The target is an SRPBCC domain-containing protein: MEKFKITVKLNCKAKDVFTGWLNSKTHSAFTGGAEAVTSVNEGGSFSAYDGYITGTNVEIFPHKRIIQKWRTTEFDESDKDSVLELLFTQKEDYTLMALSHTNIPDGQGEKYKKGWKDHYFTFMKKYFEKETV

The starting antibody Fv, numbered sequentially along each chain: VH: EVQLVQSGAEVKKPGASVKVSCKASGYTLTVFNMHWVRQAPGQGLEWIGYIDPSDGETTYRRKFQGRVTMTADTSTSTVYMELSSLRSEDTAVYYCARQPPSWFRVTALLYWGQGTLVTVSS VL: DVQVTQSPSSLSASVGDRVTITCRSSQSLRRGKSKNDLSWYLHKPGKAPQLLIYEASRRASGVPDRFSGSGSGTDFTLTISSLQPEDFATYYCQQYLELPLTFGQGTKVEIK

In silico complex, binder last:
């Protein structure tokens, strides 16, 4: 089993990125337009990245923390789901999102670490780079 | 909904260059790698390379290194493949093709353009 | 480079026949515990190739049940259980374990 923790600075309120993570249309935008089907409920299923990613919500702490079981099509059928934890820390003018990914199948950790940065963080930063009127 | 539409057929002389376009619709170009594959008359399929449209990074099959250039224009959702120093053996139908989602690697080729015939003759 | 070789190069068959095509890889295409990085395509003149099978045995969306893939490691088979008129085409296997992506030489399935 492998694990890692990474962070990203987002020019938004914690409420907005939290809500967006659990909203199908906004989550899709967080990946540059890949399809997502989300749920706001604990125990609810989700898919993201055109079905590459699937899982279930384990615990949801409004505006602060999301814990999800998480897997991709790269997992073997015998692999247990990995665990994804998102922690949102509100700062004065931005949010820090800490992403902890644990229980990752051996040999896959570095690929997911890079994948989170390339396929999520890059687009999430762009999504929240909006002009305020 | 995903469509890849390529530019029309071209006739070129040996030594010239050709630039084939592939316009993507139904998804955001930068999300997925775009591959190029060709088929010469009477031959099988031959992979040329791919481009990552998000940063312009390319990987080419060694036999094409130095003669092929792939570029992406995200503002028009279009990928280009340019092949230089054309020879008669470069006569082929050229396809763009997109892979399904994967963070790990290149994979099978799911969506294909209609093909572009490039004829190289004197 | 990983090479894949198809057999036969061509075959003649009638509508309703069972057809098998083999693909042999120069090295194992196995990835992880159960995955094999091999795909099969159908190709007709004047049309784009169509993905039939990926991961050696998984049908792509919209592909009829008469198409099935099997095998692991170095030896793979595409089976068409009951050949239909639209199935007369050239079939290619392709490995995607590593770059460069490589295709088999093709198997032309012709009407008898």
């Amino acid at each position: 089993m492998e694990k890692f923790k990474i962070t990203v600075k987002l020019n938004c309120k914690a409420k907005d990125v939290f809500t967006g993570w659990l909203n199908s249309k906004t989550h899709s935008a967080f990946t540059g337009g890949a399809e997502a089907v989300t749920s706001v409920n604990e125990g609810g299923s989700f898919s993201a990245y055109d079905g590459y990613i699937t899982g279930t919500n384990v615990e949801i702490f409004p505006h602060k923390r999301i814990i999800q079981k998480w897997r991709t099509t790269e997992f073997d059928e015998s692999d247990k789901d990995s665990v994804l934890e998102l922690l949102f820390t509100q700062k004065e003018d931005y949010t820090l999102m800490a992403l902890s990914h644990t229980n990752i199948p051996d040999g896959q950790g570095e690929k997911y670490k890079k994948g989170w940065k390339d396929h999520y963080f890059t687009f999430m930063k762009k999504y929240f780079e909006k002009e305020t009127v | 909904e995903v469509q890849l539409v390529q530019s029309g057929a071209e006739v070129k002389k040996p030594g010239a260059s050709v630039k084939v376009s592939c316009k993507a619709s139904g998804y955001t170009l930068t999300v997925f790698n775009m591959h190029w594959v060709r088929q010469a008359p009477g031959q099988g399929l031959e992979w040329i390379g791919y481009i990552d449209p998000s940063d312009g990074e390319t990987t080419y099959r060694r036999k094409f290194q130095g003669r092929v250039t792939m570029t992406a224009d995200t503002s028009t959702s279009t990928v280009y493949m340019e092949l230089s120093s054309l020879r008669s053996e470069d006569t082929a139908v050229y396809y763009c093709a997109r892979q399904p989602p994967s963070w790990f690697r290149v994979t099978a080729l799911l969506y294909w353009g209609q093909g572009t015939l490039v004829t190289v003759s004197s | 480079d990983v090479q894949v070789t198809q057999s036969p190069s061509s075959l003649s068959a009638s509508v309703g026949d069972r057809v098998t095509i083999t693909c042999r890889s120069s090295q194992s295409l196995r990835r992880g515990k159960s995955k094999n990085d091999l795909s099969w395509y159908l190709h007709k003149p004047g049309k784009a190739p169509q993905l039939l099978i990926y991961e050696a045995s998984r049908r792509a969306s919209g592909v009829p049940d008469r198409f099935s893939g099997s095998g692991s490691g170095t030896d793979f088979t595409l089976t068409i259980s009951s050949l239909q008129p639209e199935d007369f085409a050239t079939y290619y296997c392709q490995q995607y374990l590593e770059l460069p992506l490589t295709f088999g030489q093709g198997t032309k399935v012709e009407i008898k």

Every structure and binding change described here is a computational prediction, not a laboratory observation.

The first design combines heavy-chain F32H with light-chain K33L. The original phenylalanine rests against target D50, while the lysine touches target D76 and forms a salt bridge with D79. All told, the variant is predicted to bind more strongly, so it becomes the template, the running best on which new mutations are made. The histidine keeps the contact with target D50 and adds a hydrogen bond, the leucine makes a backbone hydrogen bond with target D76, and heavy-chain R105 now reaches target E74. Giving the aspartate a polar partner plausibly helps, though neither mutation is tested alone.

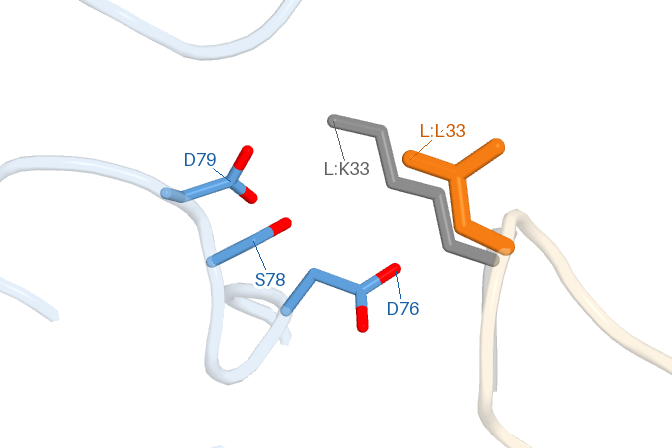
Light-chain K33L, with the old side chain in gray, the new one in orange and target D76, S78 and D79 in blue. Each close-up shows one of several predicted models, with close polar atoms joined by dashes; some don't hold up in repeat predictions, and the text doesn't count them.

Next come heavy-chain W103M and light-chain S34I. The tryptophan, in CDR-H3, sits in a largely aromatic pocket formed by target Y49, Y52, I53, W70, Y112, G115, W116, H119 and Y120. The serine hydrogen-bonds to target D76. Here the call is that predicted binding is sharply down, and the template stands. No reliable bound structure emerges, but a flexible methionine probably substitutes poorly for the broad indole ring, and isoleucine lacks serine's hydroxyl.

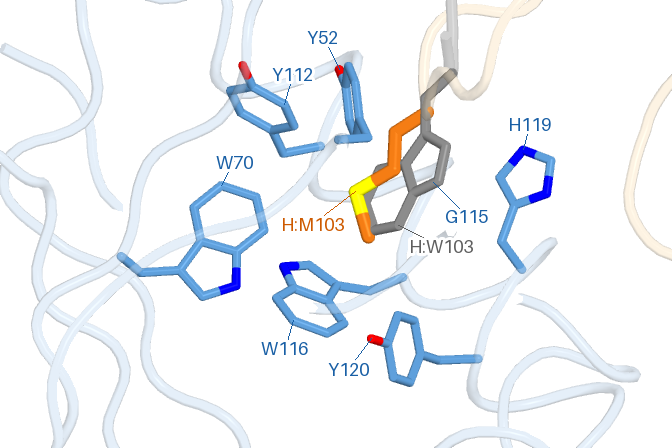
Heavy-chain W103M among target Y52, W70, Y112, W116 and Y120.

Heavy-chain P101W is paired with light-chain R31H. The proline lies against target Y49, D50 and Y52, and the arginine forms a salt bridge with target E74. What happens to modelled binding is that it falls steeply. The antibody cannot be placed with confidence. Tryptophan may crowd the proline's site or reshape the loop, while a mostly neutral histidine would weaken the charge pairing.

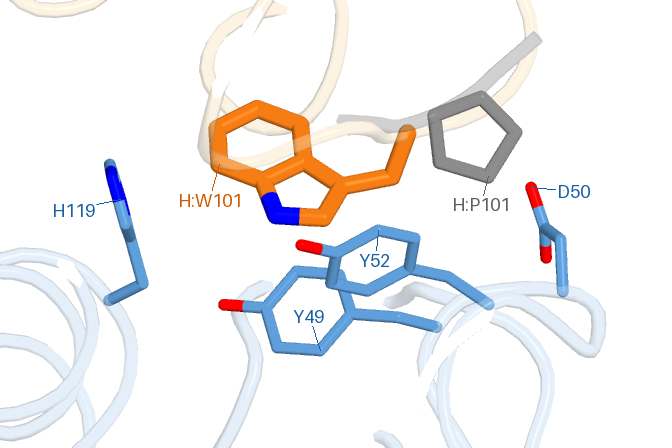
Heavy-chain P101W beside target Y49, D50, Y52 and H119.

Heavy-chain T28H/V31D changes CDR-H1, where the threonine touches target G33 and hydrogen-bonds to its backbone, and the valine contacts target A34 and Y49. The variant's predicted affinity decreases greatly. The histidine lies against target G32 without that hydrogen bond, and the aspartate retains only Y49. Beyond these losses, placing a carboxylate near target D50 may be unfavorable.

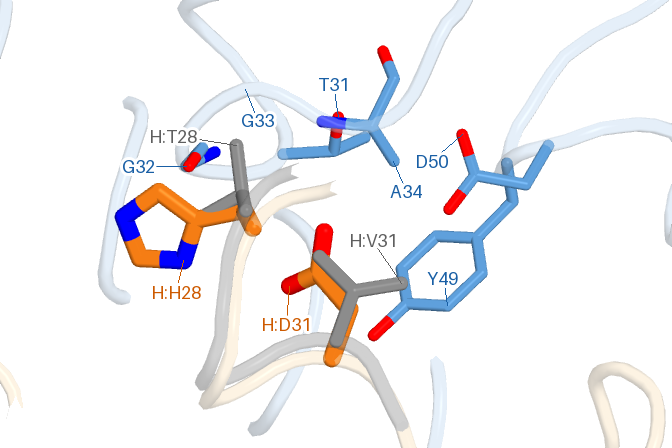
Heavy-chain T28H/V31D with target G32, G33, A34, Y49 and D50.

Heavy-chain T28S/F104P alters the same threonine along with a phenylalanine that contacts target E74, K111 and Y112. Of the two, template and variant, the better predicted binder is the template by far. The new contacts are uncertain. Serine preserves a hydroxyl, so suspicion falls more on proline, which removes a large side chain and constrains the CDR-H3 backbone.

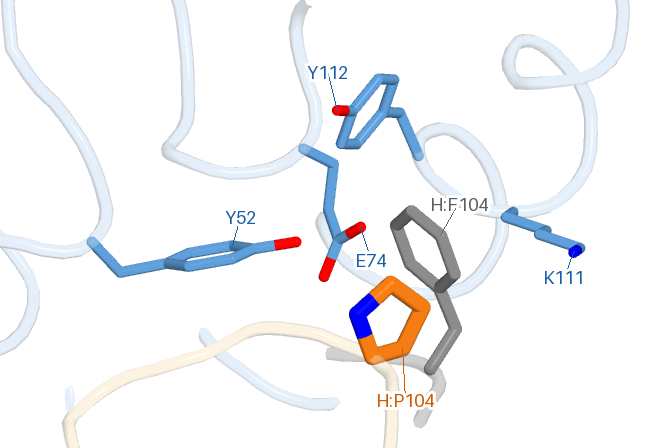
Heavy-chain F104P, overlaid on the template's pose, with target Y52, E74, K111 and Y112.

Heavy-chain W103I and light-chain L33V replace the pocket tryptophan and the leucine that makes a backbone hydrogen bond with target D76. All told, this variant is expected to bind far more weakly. It yields no dependable pose, but a short, branched isoleucine seems unlikely to span the pocket as tryptophan does.

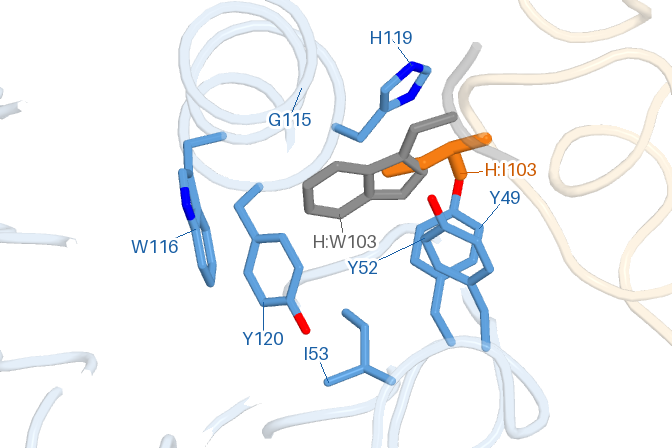
Heavy-chain W103I among target Y49, Y52, I53, W116 and Y120.

Heavy-chain W103F/R105Y puts a smaller aromatic ring in the pocket and replaces the arginine lying against target E74. The computed call is that binding is far down. Phenylalanine keeps much of the pocket but misses target W70 and W116, and tyrosine only grazes target K114. Heavy-chain T28 and S102 also lose their hydrogen bonds to the target. Incomplete pocket filling and the loss of a positive charge near target E74 could both contribute.

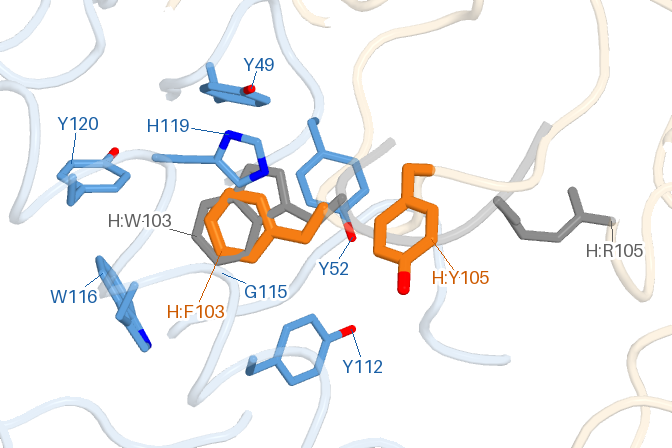
Heavy-chain W103F/R105Y with target Y49, Y52, Y112, W116 and H119.

In heavy-chain E57K/F104M, the CDR-H2 glutamate has no stable target contact, while the phenylalanine meets target E74, K111 and Y112. What happens to predicted binding is that it goes up, and both mutations enter the template. Methionine keeps those neighbors and adds target Q108, perhaps because its flexible chain fits better along the helix. The lysine makes no lasting contact, although its charge could suit the site's acidic residues from a distance.

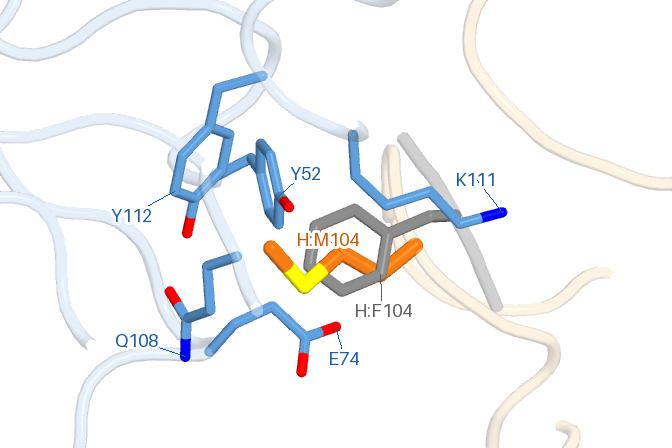
Heavy-chain F104M beside target E74, Q108, K111 and Y112.

Heavy-chain P101L/R105K changes the proline, here against target Y49 and Y52, and the arginine, now in a salt bridge with target E74. The variant's computed affinity drops sharply. Leucine touches target Y49 and D50 but not Y52, and lysine scarcely reaches E74. CDR-H1 also loses contacts with target G33 and A34. The pose seems to shift, and lysine may lack the reach of arginine despite sharing its charge.

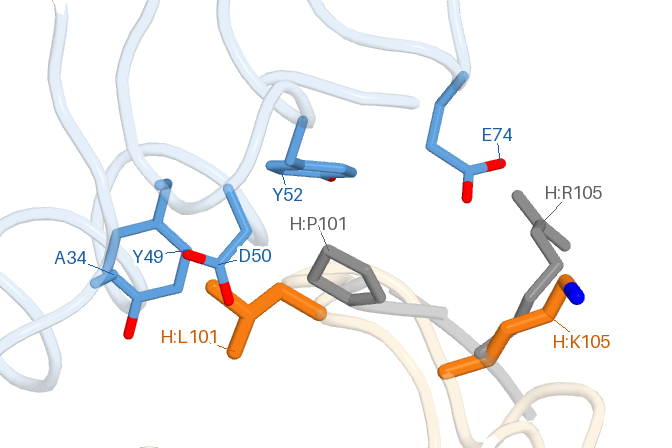
Heavy-chain P101L/R105K with target Y49, D50, Y52 and E74.

Heavy-chain T28F/H32Y replaces the residues that hydrogen-bond to the target's G33 backbone and to its D50. Between template and variant, the prediction strongly favors the template. Tyrosine still bonds to target D50, whereas phenylalanine covers target G32 and G33 without a hydrogen bond, and heavy-chain V31 loses target A34. Removing the threonine hydroxyl is a plausible cost, as is the added bulk.

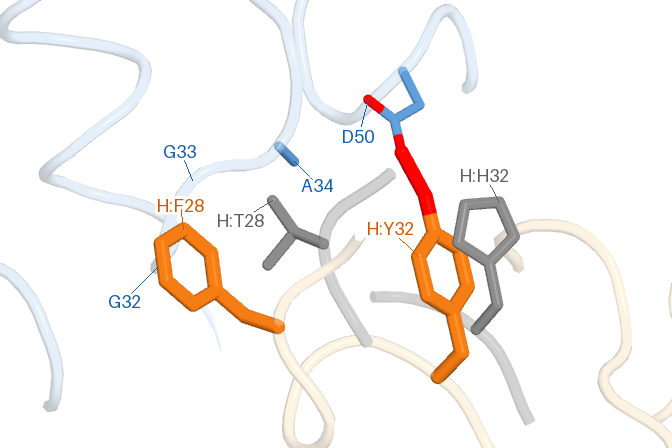
Heavy-chain T28F/H32Y beside target G32, G33, A34 and D50.

Heavy-chain T28S/W103Y trims the threonine at target G33 and exchanges the pocket tryptophan, which also makes a backbone hydrogen bond with target Y52. All told, the variant is modelled as binding much more weakly. With no trustworthy pose the reason is conjecture, but tyrosine is smaller than tryptophan and may bury its hydroxyl without a partner.

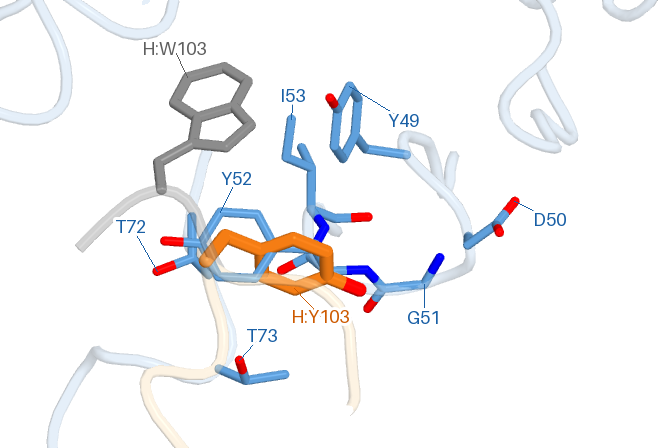
Heavy-chain W103Y, overlaid on the template's pose, with target Y49, D50, Y52 and I53.

Heavy-chain S102W/M104Y enlarges both neighbors of the pocket tryptophan. The serine hydrogen-bonds to target E74, and the methionine contacts target E74, Q108, K111 and Y112. The call for this pair is that predicted binding is down by a wide margin. The bound arrangement is unresolved. Two bulky rings may overcrowd the loop, and the serine hydroxyl is gone.

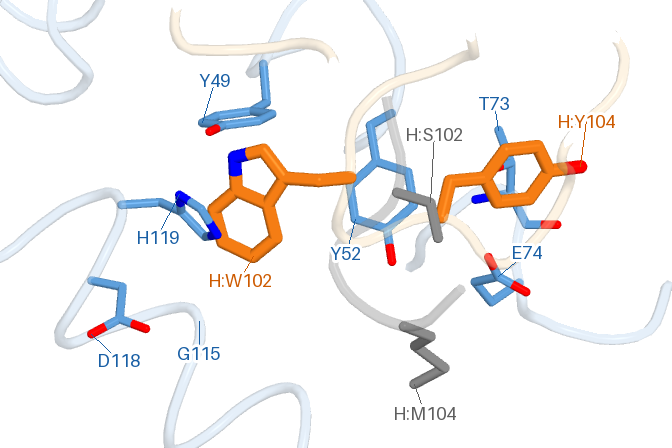
Heavy-chain S102W/M104Y, overlaid on the template's pose, with target Y49, Y52, E74 and H119.

Heavy-chain S102N with light-chain L33R changes that same partner of target E74, plus a leucine that now only brushes target D76 and S78. What happens to computed binding is that it falls a long way. No convincing complex is available to explain why. Asparagine can form hydrogen bonds, but its longer side chain may not fit where serine does.

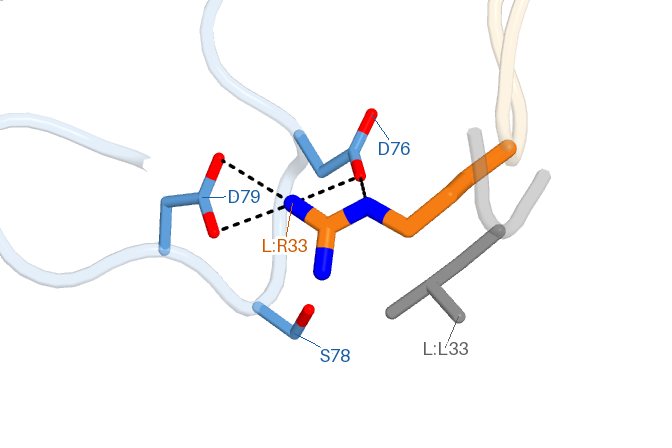
Light-chain L33R near target D76, S78 and D79.

Heavy-chain W103M returns with light-chain L33E, replacing the pocket tryptophan and the leucine near target D76 and S78. The variant's expected affinity decreases greatly. Methionine occupies the pocket but loses target Y49, I53 and W116. The glutamate lies near target D106, and light-chain R31 near target K111, both pairings of like charges. An underfilled pocket and repulsion probably act together.

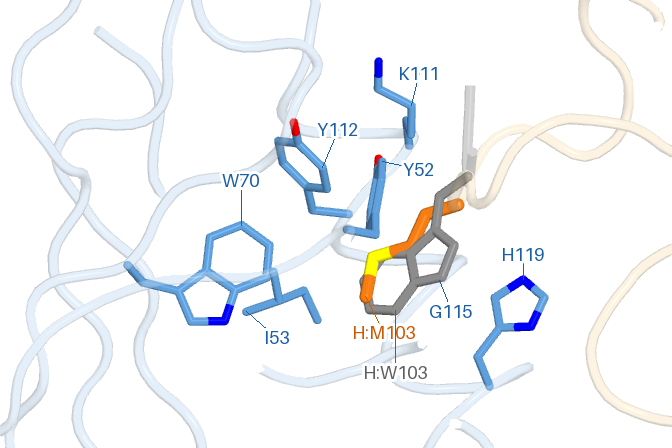
Heavy-chain W103M among target Y52, I53, W70, Y112 and H119.

Heavy-chain V31M/S102N alters the valine against target A34, Y49 and D50, and the serine bonded to target E74. Of template and variant, the template is much the better predicted binder. The new contacts cannot be assigned reliably. Both designs containing S102N fare badly, which suggests a need for the small serine, although each carries a second mutation.

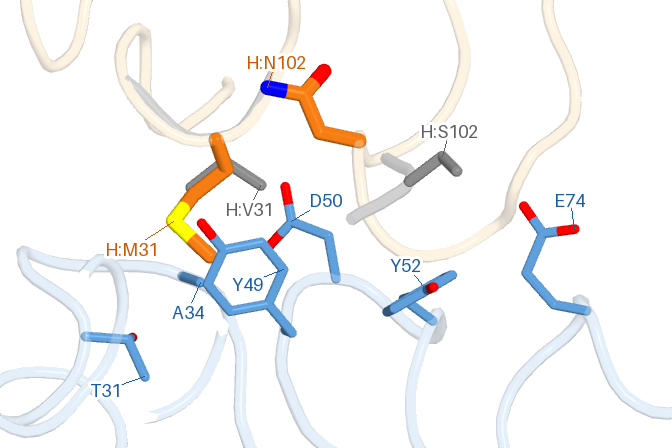
Heavy-chain V31M/S102N, overlaid on the template's pose, with target A34, Y49, D50 and E74.

Heavy-chain T30H/V31T changes a threonine that skims target G32, together with the valine against target A34, Y49 and D50. All told, the variant is predicted to bind about as well as the template, which is kept. Histidine contacts target G32 and F123, while the new threonine holds target A34 and Y49 but loses D50. Threonine's valine-like shape may explain the tolerance, or small gains and losses may cancel.

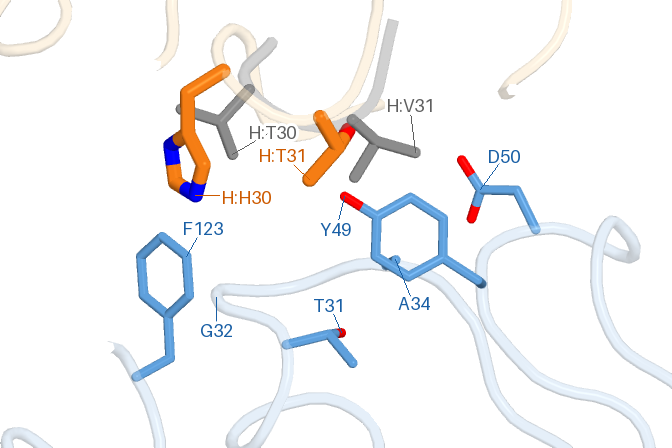
Heavy-chain T30H/V31T with target G32, A34, Y49, D50 and F123.

Light-chain G32N/L97K changes residues in CDR-L1 and CDR-L3, neither in steady contact with the target. The call is that predicted binding is up, and both mutations join the template. Asparagine settles against target D76, and light-chain S34 gains a backbone hydrogen bond with the same aspartate. A closer fit of CDR-L1 may be responsible, though the lysine, still without a stable contact, could contribute through its charge.

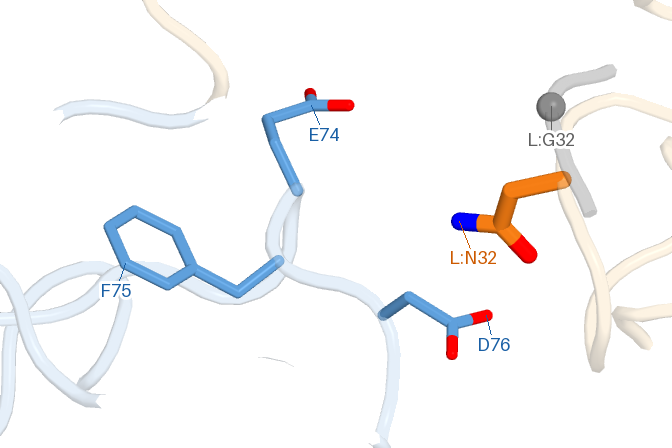
Light-chain G32N beside target E74, F75 and D76.

This design is the best overall and is predicted to bind far better than the starting antibody, with a confidently modelled interface. It carries heavy-chain F32H/E57K/F104M and light-chain G32N/K33L/L97K.

Its sequence: VH: EVQLVQSGAEVKKPGASVKVSCKASGYTLTVHNMHWVRQAPGQGLEWIGYIDPSDGKTTYRRKFQGRVTMTADTSTSTVYMELSSLRSEDTAVYYCARQPPSWMRVTALLYWGQGTLVTVSS VL: DVQVTQSPSSLSASVGDRVTITCRSSQSLRRNLSKNDLSWYLHKPGKAPQLLIYEASRRASGVPDRFSGSGSGTDFTLTISSLQPEDFATYYCQQYKELPLTFGQGTKVEIK

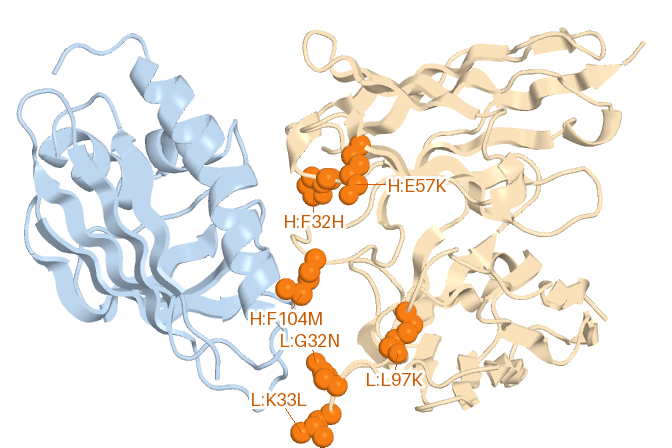
The final complex, with the target in pale blue, the antibody in pale orange and the side chains that differ from the start as orange spheres.

The predictions favor a binder built around heavy-chain W103, whose indole fills the target's aromatic pocket. Every design replacing it with methionine, isoleucine, phenylalanine or tyrosine fares much worse, though always alongside another mutation. Around it, the favored heavy-chain residues are a compact P101 against target Y49, D50 and Y52, and a flexible, hydrophobic M104 along the helix. Target E74 is best served by the small hydroxyl side chain of heavy-chain S102 and salt bridges from heavy-chain R105 and light-chain R31.

On the heavy-chain flank, the predictions favor T28 bonding to the target's G33 backbone, a small branched residue at position 31, and H32 bonding to target D50. On the other flank, they favor polar light-chain N32 and S34 at target D76, with light-chain K35 bonding to the backbone of target T73 and F75. Lysines at heavy-chain 57 and light-chain 97 accompany predicted gains, but their own contributions are unknown. The changes to avoid appear to be shrinking the pocket tryptophan, adding bulk at heavy-chain 28, 101 or 102, putting proline at heavy-chain 104, weakening the partners of target E74, and placing acidic side chains near the target's aspartates.